# Mutations in a minibinder against a glycosyltransferase family A protein

The target was a glycosyltransferase family A protein from Enterobacteriaceae.

Target sequence: MTVSVVIPTIGRDSVYSALKSVFSQTYKVSEIIICYDGDNFSEFQNGLDTFLKLQTDNYNVSSINVGPFSGGNVARQKGVTYSSSEYIALLDDDDIWLPDHIDDYMKFIHSNRNKMILCSCCALINGDDFKNSVLPSRLINLGINFRLFI

Starting binder: MDFDNLMIFIDLAQEGDTVRIDLNLAPKDDSVTSEEYQRSIKDNLDDLKDLAKEIAKEFAEEMGLTGEFEFTVYSEKGGPNDDTIRADYTRIQ

Backbone model:
Amino acid sequence: MTVSVVIPTIGRDSVYSALKSVFSQTYKVSEIIICYDGDNFSEFQNGLDTFLKLQTDNYNVSSINVGPFSGGNVARQKGVTYSSSEYIALLDDDDIWLPDHIDDYMKFIHSNRNKMILCSCCALINGDDFKNSVLPSRLINLGINFRLFI
Amino acid sequence: MDFDNLMIFIDLAQEGDTVRIDLNLAPKDDSVTSEEYQRSIKDNLDDLKDLAKEIAKEFAEEMGLTGEFEFTVYSEKGGPNDDTIRADYTRIQ
Repeated sequence: MTVSVVIPTIGRDSVYSALKSVFSQTYKVSEIIICYDGDNFSEFQNGLDTFLKLQTDNYNVSSINVGPFSGGNVARQKGVTYSSSEYIALLDDDDIWLPDHIDDYMKFIHSNRNKMILCSCCALINGDDFKNSVLPSRLINLGINFRLFI
Repeated sequence: MDFDNLMIFIDLAQEGDTVRIDLNLAPKDDSVTSEEYQRSIKDNLDDLKDLAKEIAKEFAEEMGLTGEFEFTVYSEKGGPNDDTIRADYTRIQ
């Protein structure tokens, strides 16, 4: 089973920490697609290329220009359209995944795929509010024009 | 309902006694013009709200929330092709 990671960004430096968290996944993803939504794609590409040259391993990282400032939902849509994997994992450019994030999701996806159309596990993590949050553990079968997301 | 011109990203959350569903909307792909996208939202707004409500109810049941509930639905625009339908499903008893 293949996974594409989609990362929308306007080019904030936090994108590199997000990207490192993908490199650290115990489940090997098939591709990483960075959807640049800022107004200077050439400068972003130069910074990304410099960053990638400093990494010890080769990763399948692509960047596409979705900007300028098309919006986060459009940036994600462009990345999904560009992707080629069975599963899409969405990562915001200011978030960091724990090493087992993708592997935990792949284990969560059961053989009964008819019940697994969309997975969005969101926790509202504020210091005092986290204790009242519940992560969804099961997908709703929507049966409509949705791509599978993790 | 006919959401052929839309791509929909669904975010689910629980905050206390409230279940929140975000339908984050974008054009389906590059072939959909901004005018077609906006028309699709306008023509399907009630169906999108009903979808958000249905998902919120099923999510609340899955989380074991029971009792009396109040439902609030509204929309936000983040840009010309960037809309969100938000549904809050709050336990009141």

All structures and outcomes here were computed rather than measured.

Mutant 1. With I55V/M63P, the binder was predicted to grip the target worse than the starting design, which remained the reference. Shortening the binder's helical Ile55 removed its packing against target Leu142, and proline may have strained the same helix. The binder shifted, losing hydrogen bonds to target Ser120 and Gly72.

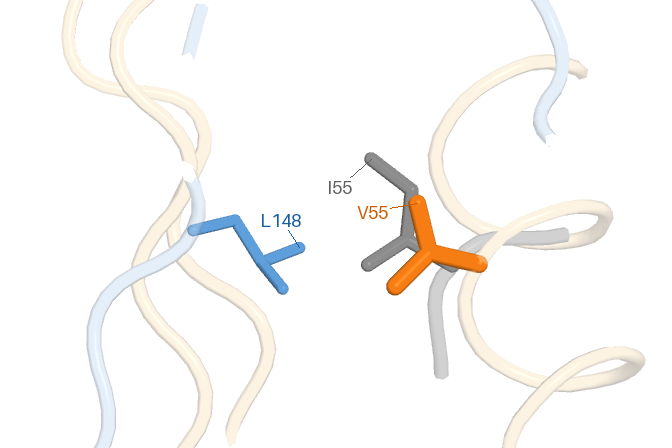
I55V near target Leu148, with the old side chain gray, the new one orange and target residues blue. Only one of the repeated predictions is pictured each time, with dashes for its possible hydrogen bonds; the text follows the consensus of the predictions, so the two can differ.

Mutant 2. One would expect F9I/N24Q to bind more weakly than the reference. The binder's Phe9, on its first strand, had packed against target Arg76, Gln77, Val80, Leu90 and Phe149. The smaller isoleucine reached only Arg76 and Leu90, a loss that probably outweighed new packing between binder Gln24 and target Asn73.

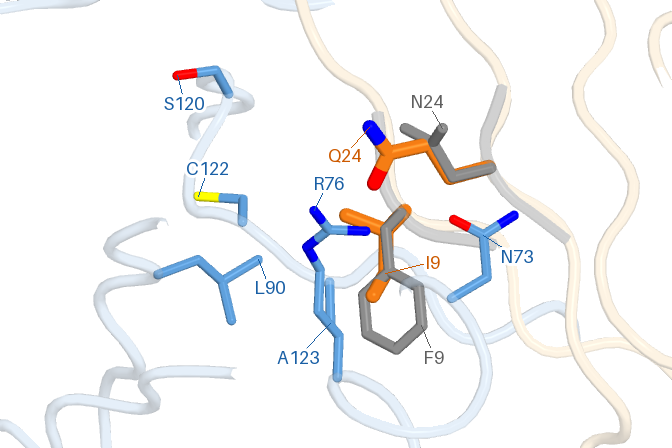
F9I/N24Q with target Asn73, Arg76 and Leu90.

Mutant 3. In the model, L12P/K28Q made the binder stickier, and this became the reference. On the binder's first strand, Leu12 had only grazed the target, whereas Pro12 packed against target Cys119. Binder Gln28, in a loop, made only glancing contacts, and binder Asp11 lost its hydrogen bond to target Ser120. Neither mutation could be credited alone.

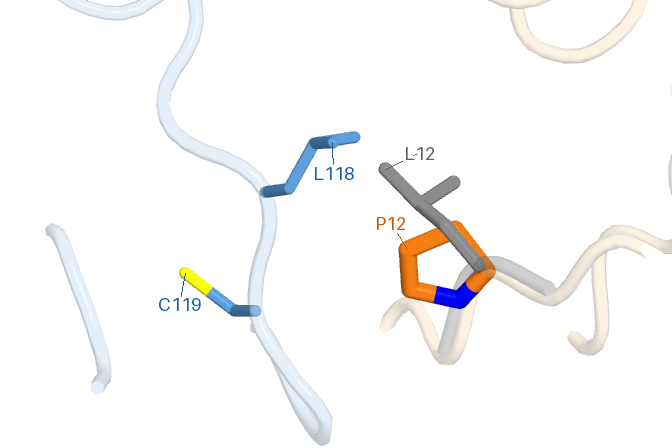
L12P beside target Leu118 and Cys119.

Mutant 4. M7F/A26T was predicted to be very unfavorable for binding. In the reference, binder Met7 lay against target Gln77 and Val80, and binder Ala26 against target Asn73 and Gln77. The mutant could not be placed reliably, so crowding of this target helix by the larger side chains was only a possible explanation.

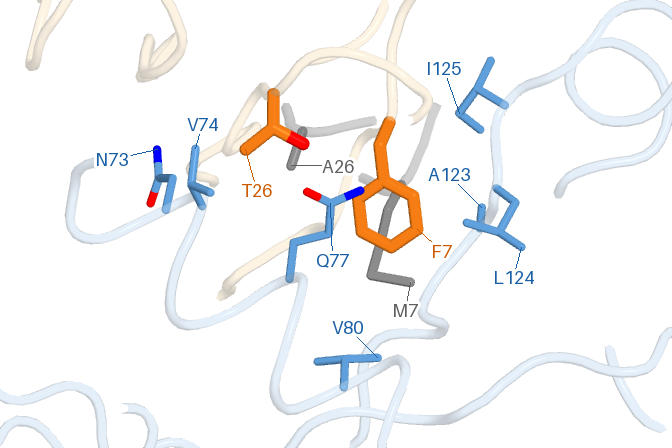
M7F/A26T with target Asn73, Val74, Gln77 and Val80.

Mutant 5. With M7F/L48I, the modelled grip was worse than the reference's. Binder Phe7 kept methionine's contacts and added target Leu124, while binder position 48 had no steady contact in either form. The binder moved, however, losing packing against target Phe146 and Arg138. The rigid ring may have fitted less easily than flexible methionine.

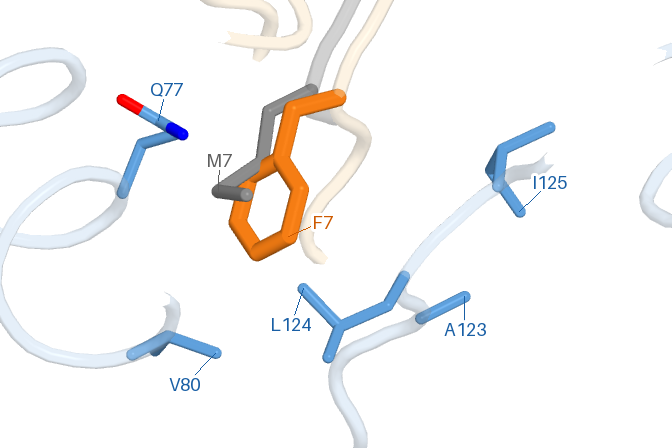
M7F with target Gln77, Val80 and Leu124.

Mutant 6. The I10V/A26M mutant was expected to bind far more weakly than the reference, and gave no trustworthy complex. Binder Ile10 had packed against target Phe146, which valine might not reach. As in mutant 4, binder Ala26 had been enlarged, suggesting little room beside target Asn73 and Gln77.

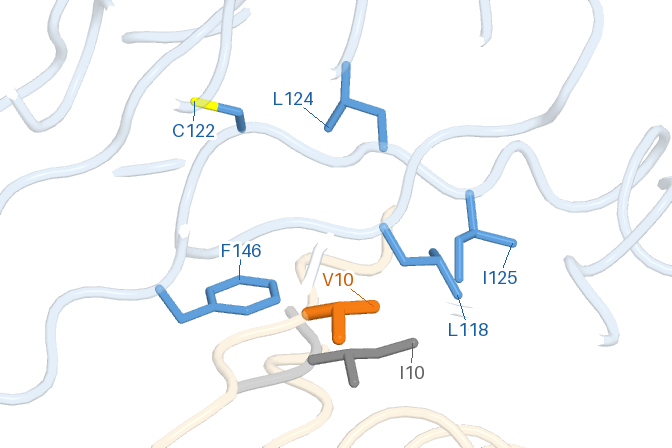
I10V with target Leu118, Leu124 and Phe146.

Mutant 7. I10F/D82E left the binder less sticky in the prediction. Binder position 10 traded target Phe146 for Leu148, and binder Glu58 lost its packing against target Arg138. On the binder's fourth strand, Glu82 still packed on target Asn73 and hydrogen-bonded to the backbone of Gly72 and Asn73, evidently without making up for the other changes.

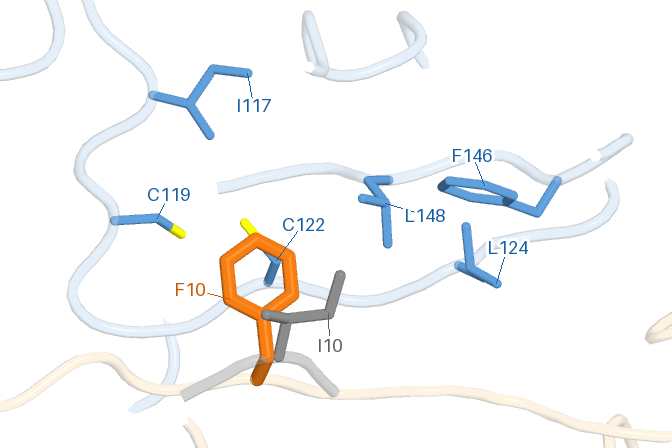
I10F with target Phe146 and Leu148.

Mutant 8. L25I/D82N was computed to be favorable for binding and became the reference. Binder position 25 kept its backbone hydrogen bond to target Asn73. Compared with aspartate, binder Asn82 added packing on target Gly71 and hydrogen-bonded to the backbone of Asn73. A neutral amide can both donate and accept hydrogen bonds and is cheaper to bury than a carboxylate, which may have helped.

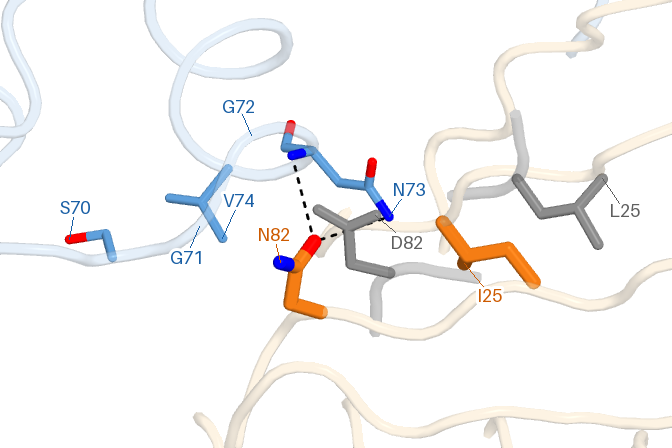
L25I/D82N with target Ser70 through Val74.

Mutant 9. With P27T/I55A, the binder was predicted to grip far worse than the reference, although binder Thr27 gained a hydrogen bond to target Gln77. Binder position 55 had no steady target contact before or after, so the contacts did not explain the drop. Losing a rigid proline and a bulky helix residue may have loosened the binder's own fold.

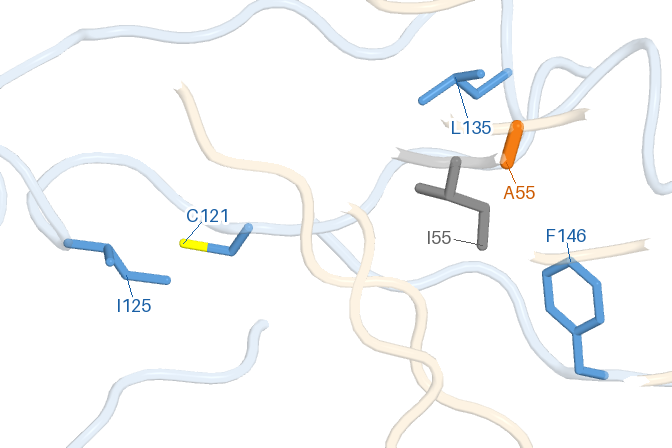
I55A with target Ile125, Leu135 and Phe146.

Mutant 10. One would expect I25L/G79I to bind more tightly, and it became the reference, with binder Leu25 restored. Gly79, on the binder's third strand, had made no steady contact, whereas Ile79 packed against target Ser70 and Gly71, plausibly by covering that exposed loop. In the shifted pose, binder Phe9 gained target Asn73 and Gln77, and binder Asn82 bonded to the backbone of target Gly72, though binder Ile10 left target Phe146.

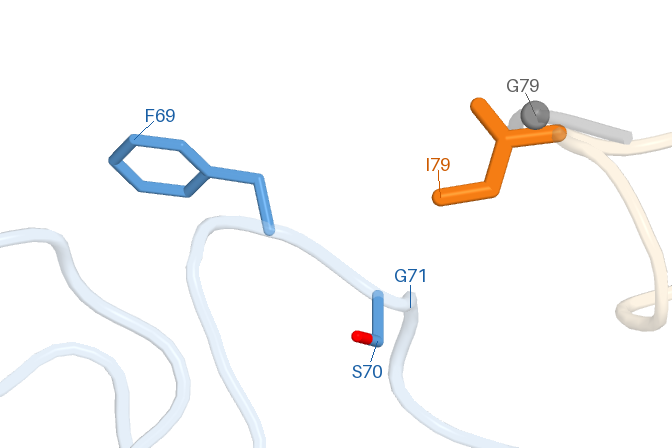
G79I with target Phe69, Ser70 and Gly71.

Mutant 11. F9K/I79S rendered the modelled binder much less sticky than the reference. Binder Lys9 lost the ring's contacts with target Asn73, Gln77 and Phe149, and put a positive charge near target Arg76, where repulsion was likely. Binder Ser79 exchanged isoleucine's packing for a hydrogen bond to the backbone of target Phe69.

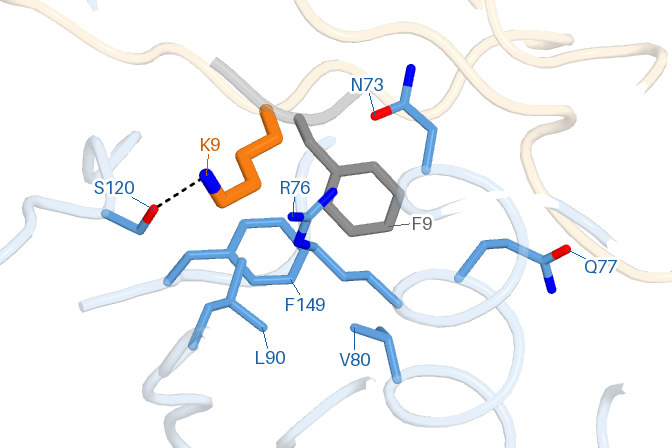
F9K with target Arg76, Leu90 and Phe149.

Mutant 12. N24Q/A26S was unfavorable for predicted binding. On the binder's second strand, Gln24 added a hydrogen bond to target Arg76, while Ser26 packed on target Val74 in place of Gln77. Binder Phe9 also lost target Asn73. The new bond apparently did not pay for the altered fit along this target helix.

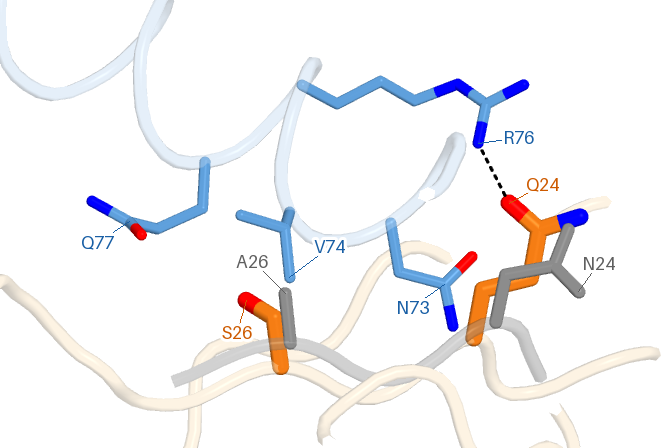
N24Q/A26S with target Asn73, Val74, Arg76 and Gln77.

Mutant 13. With I8T/L25W, the predicted grip was far worse than the reference's, and no reliable pose emerged. Binder Ile8 had only brushed target Phe146 and Phe149, and binder Leu25 had bonded to target Asn73 through its backbone. A polar threonine or a bulky tryptophan may have disturbed the strands that presented the binding face.

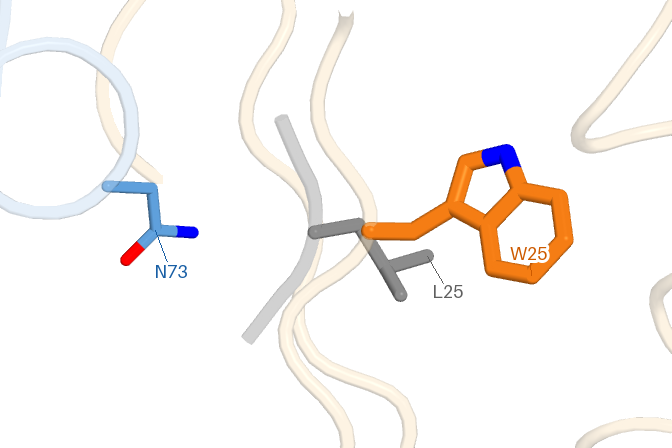
L25W near target Asn73, with the mutant laid onto the earlier pose.

Mutant 14. M7Y/F59M was expected to bind far more weakly than the reference. Binder Tyr7 kept target Gln77 and Val80 but traded Phe149 for Leu124, and the binder's helical Met59 newly reached target Leu118. As in mutant 5, a ring at position 7 came with a shifted pose, here separating binder Ile79 from target Ser70.

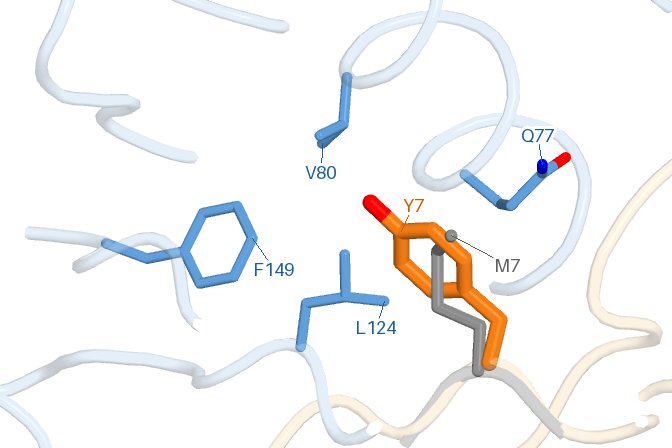
M7Y with target Gln77, Val80, Leu124 and Phe149.

Mutant 15. In the model, I8V/F9N made the binder far less sticky, with no dependable placement on the target. Valine trimmed a binder side chain that had hardly met the target. The likelier cause was binder Asn9, a small polar residue replacing the ring that had packed against target Arg76, Leu90 and Phe149.

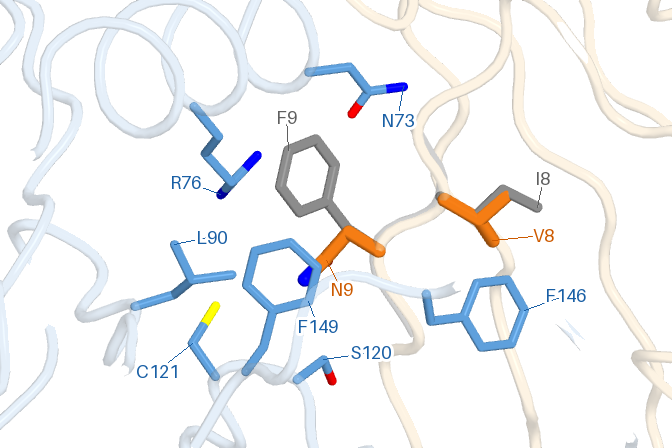
I8V/F9N with target Arg76, Leu90, Phe146 and Phe149, laid onto the earlier pose.

Mutant 16. E62I/N81I was computed to be very unfavorable for binding. Neither new isoleucine touched the target steadily, and the binder's loop residue Asn81 had only skimmed target Asn73 and Val74. The damage seemed indirect: the binder shifted, and its nearby Ile79 and Asn82 lost contacts with the target loop around Ser70.

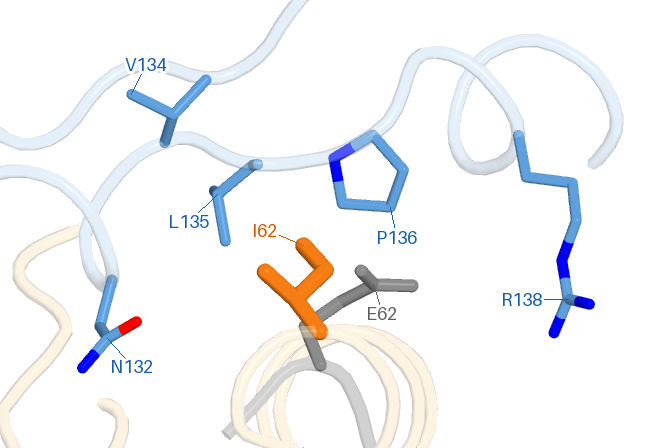
E62I with target Leu135, Pro136 and Arg138.

The best design overall was mutant 10, which carried L12P/K28Q/G79I/D82N. It was predicted to bind far better than the starting binder, with a confidently modelled interface.

Final binder: MDFDNLMIFIDPAQEGDTVRIDLNLAPQDDSVTSEEYQRSIKDNLDDLKDLAKEIAKEFAEEMGLTGEFEFTVYSEKGIPNNDTIRADYTRIQ

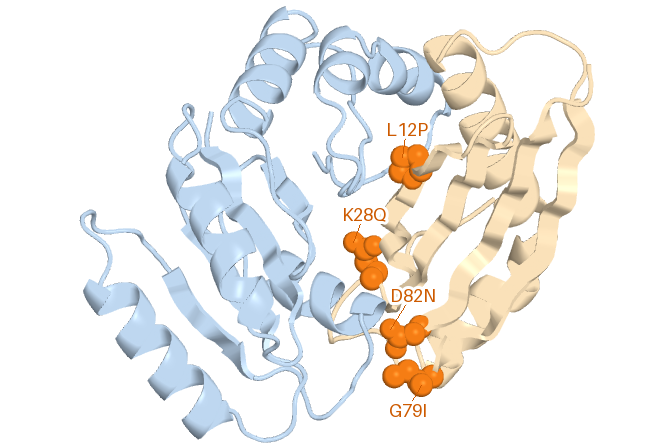
The final complex, with the target pale blue, the binder pale orange and side chains that differ from the start as orange spheres.

The predictions favored a binder that covered the target helix from Gly72 to Thr81 and the loop before it. Binder position 9 called for a large aromatic side chain against target Arg76, Leu90 and Phe149, with flexible methionine at 7 and small alanine at 26 beside target Gln77. At the target loop, the favored pairing was hydrophobic isoleucine at binder position 79 and neutral asparagine at 82, hydrogen-bonding to the target backbone. Binder Leu25 and Asp83 held target Asn73 through backbone hydrogen bonds.

Around this center, binder Phe3, Leu51 and Ile55 supplied hydrophobic packing against target Ile144, Phe146 and Leu139, respectively. Acidic binder residues met basic target ones, Asp30 with Lys78 and Glu61 with Arg138.

Because mutations came in pairs, the warnings were inferences. The predictions disfavored smaller or charged residues at binder position 9, rings at 7, anything larger than alanine at 26 and shorter side chains at 55. An added contact was of little use when the rest of the interface slipped.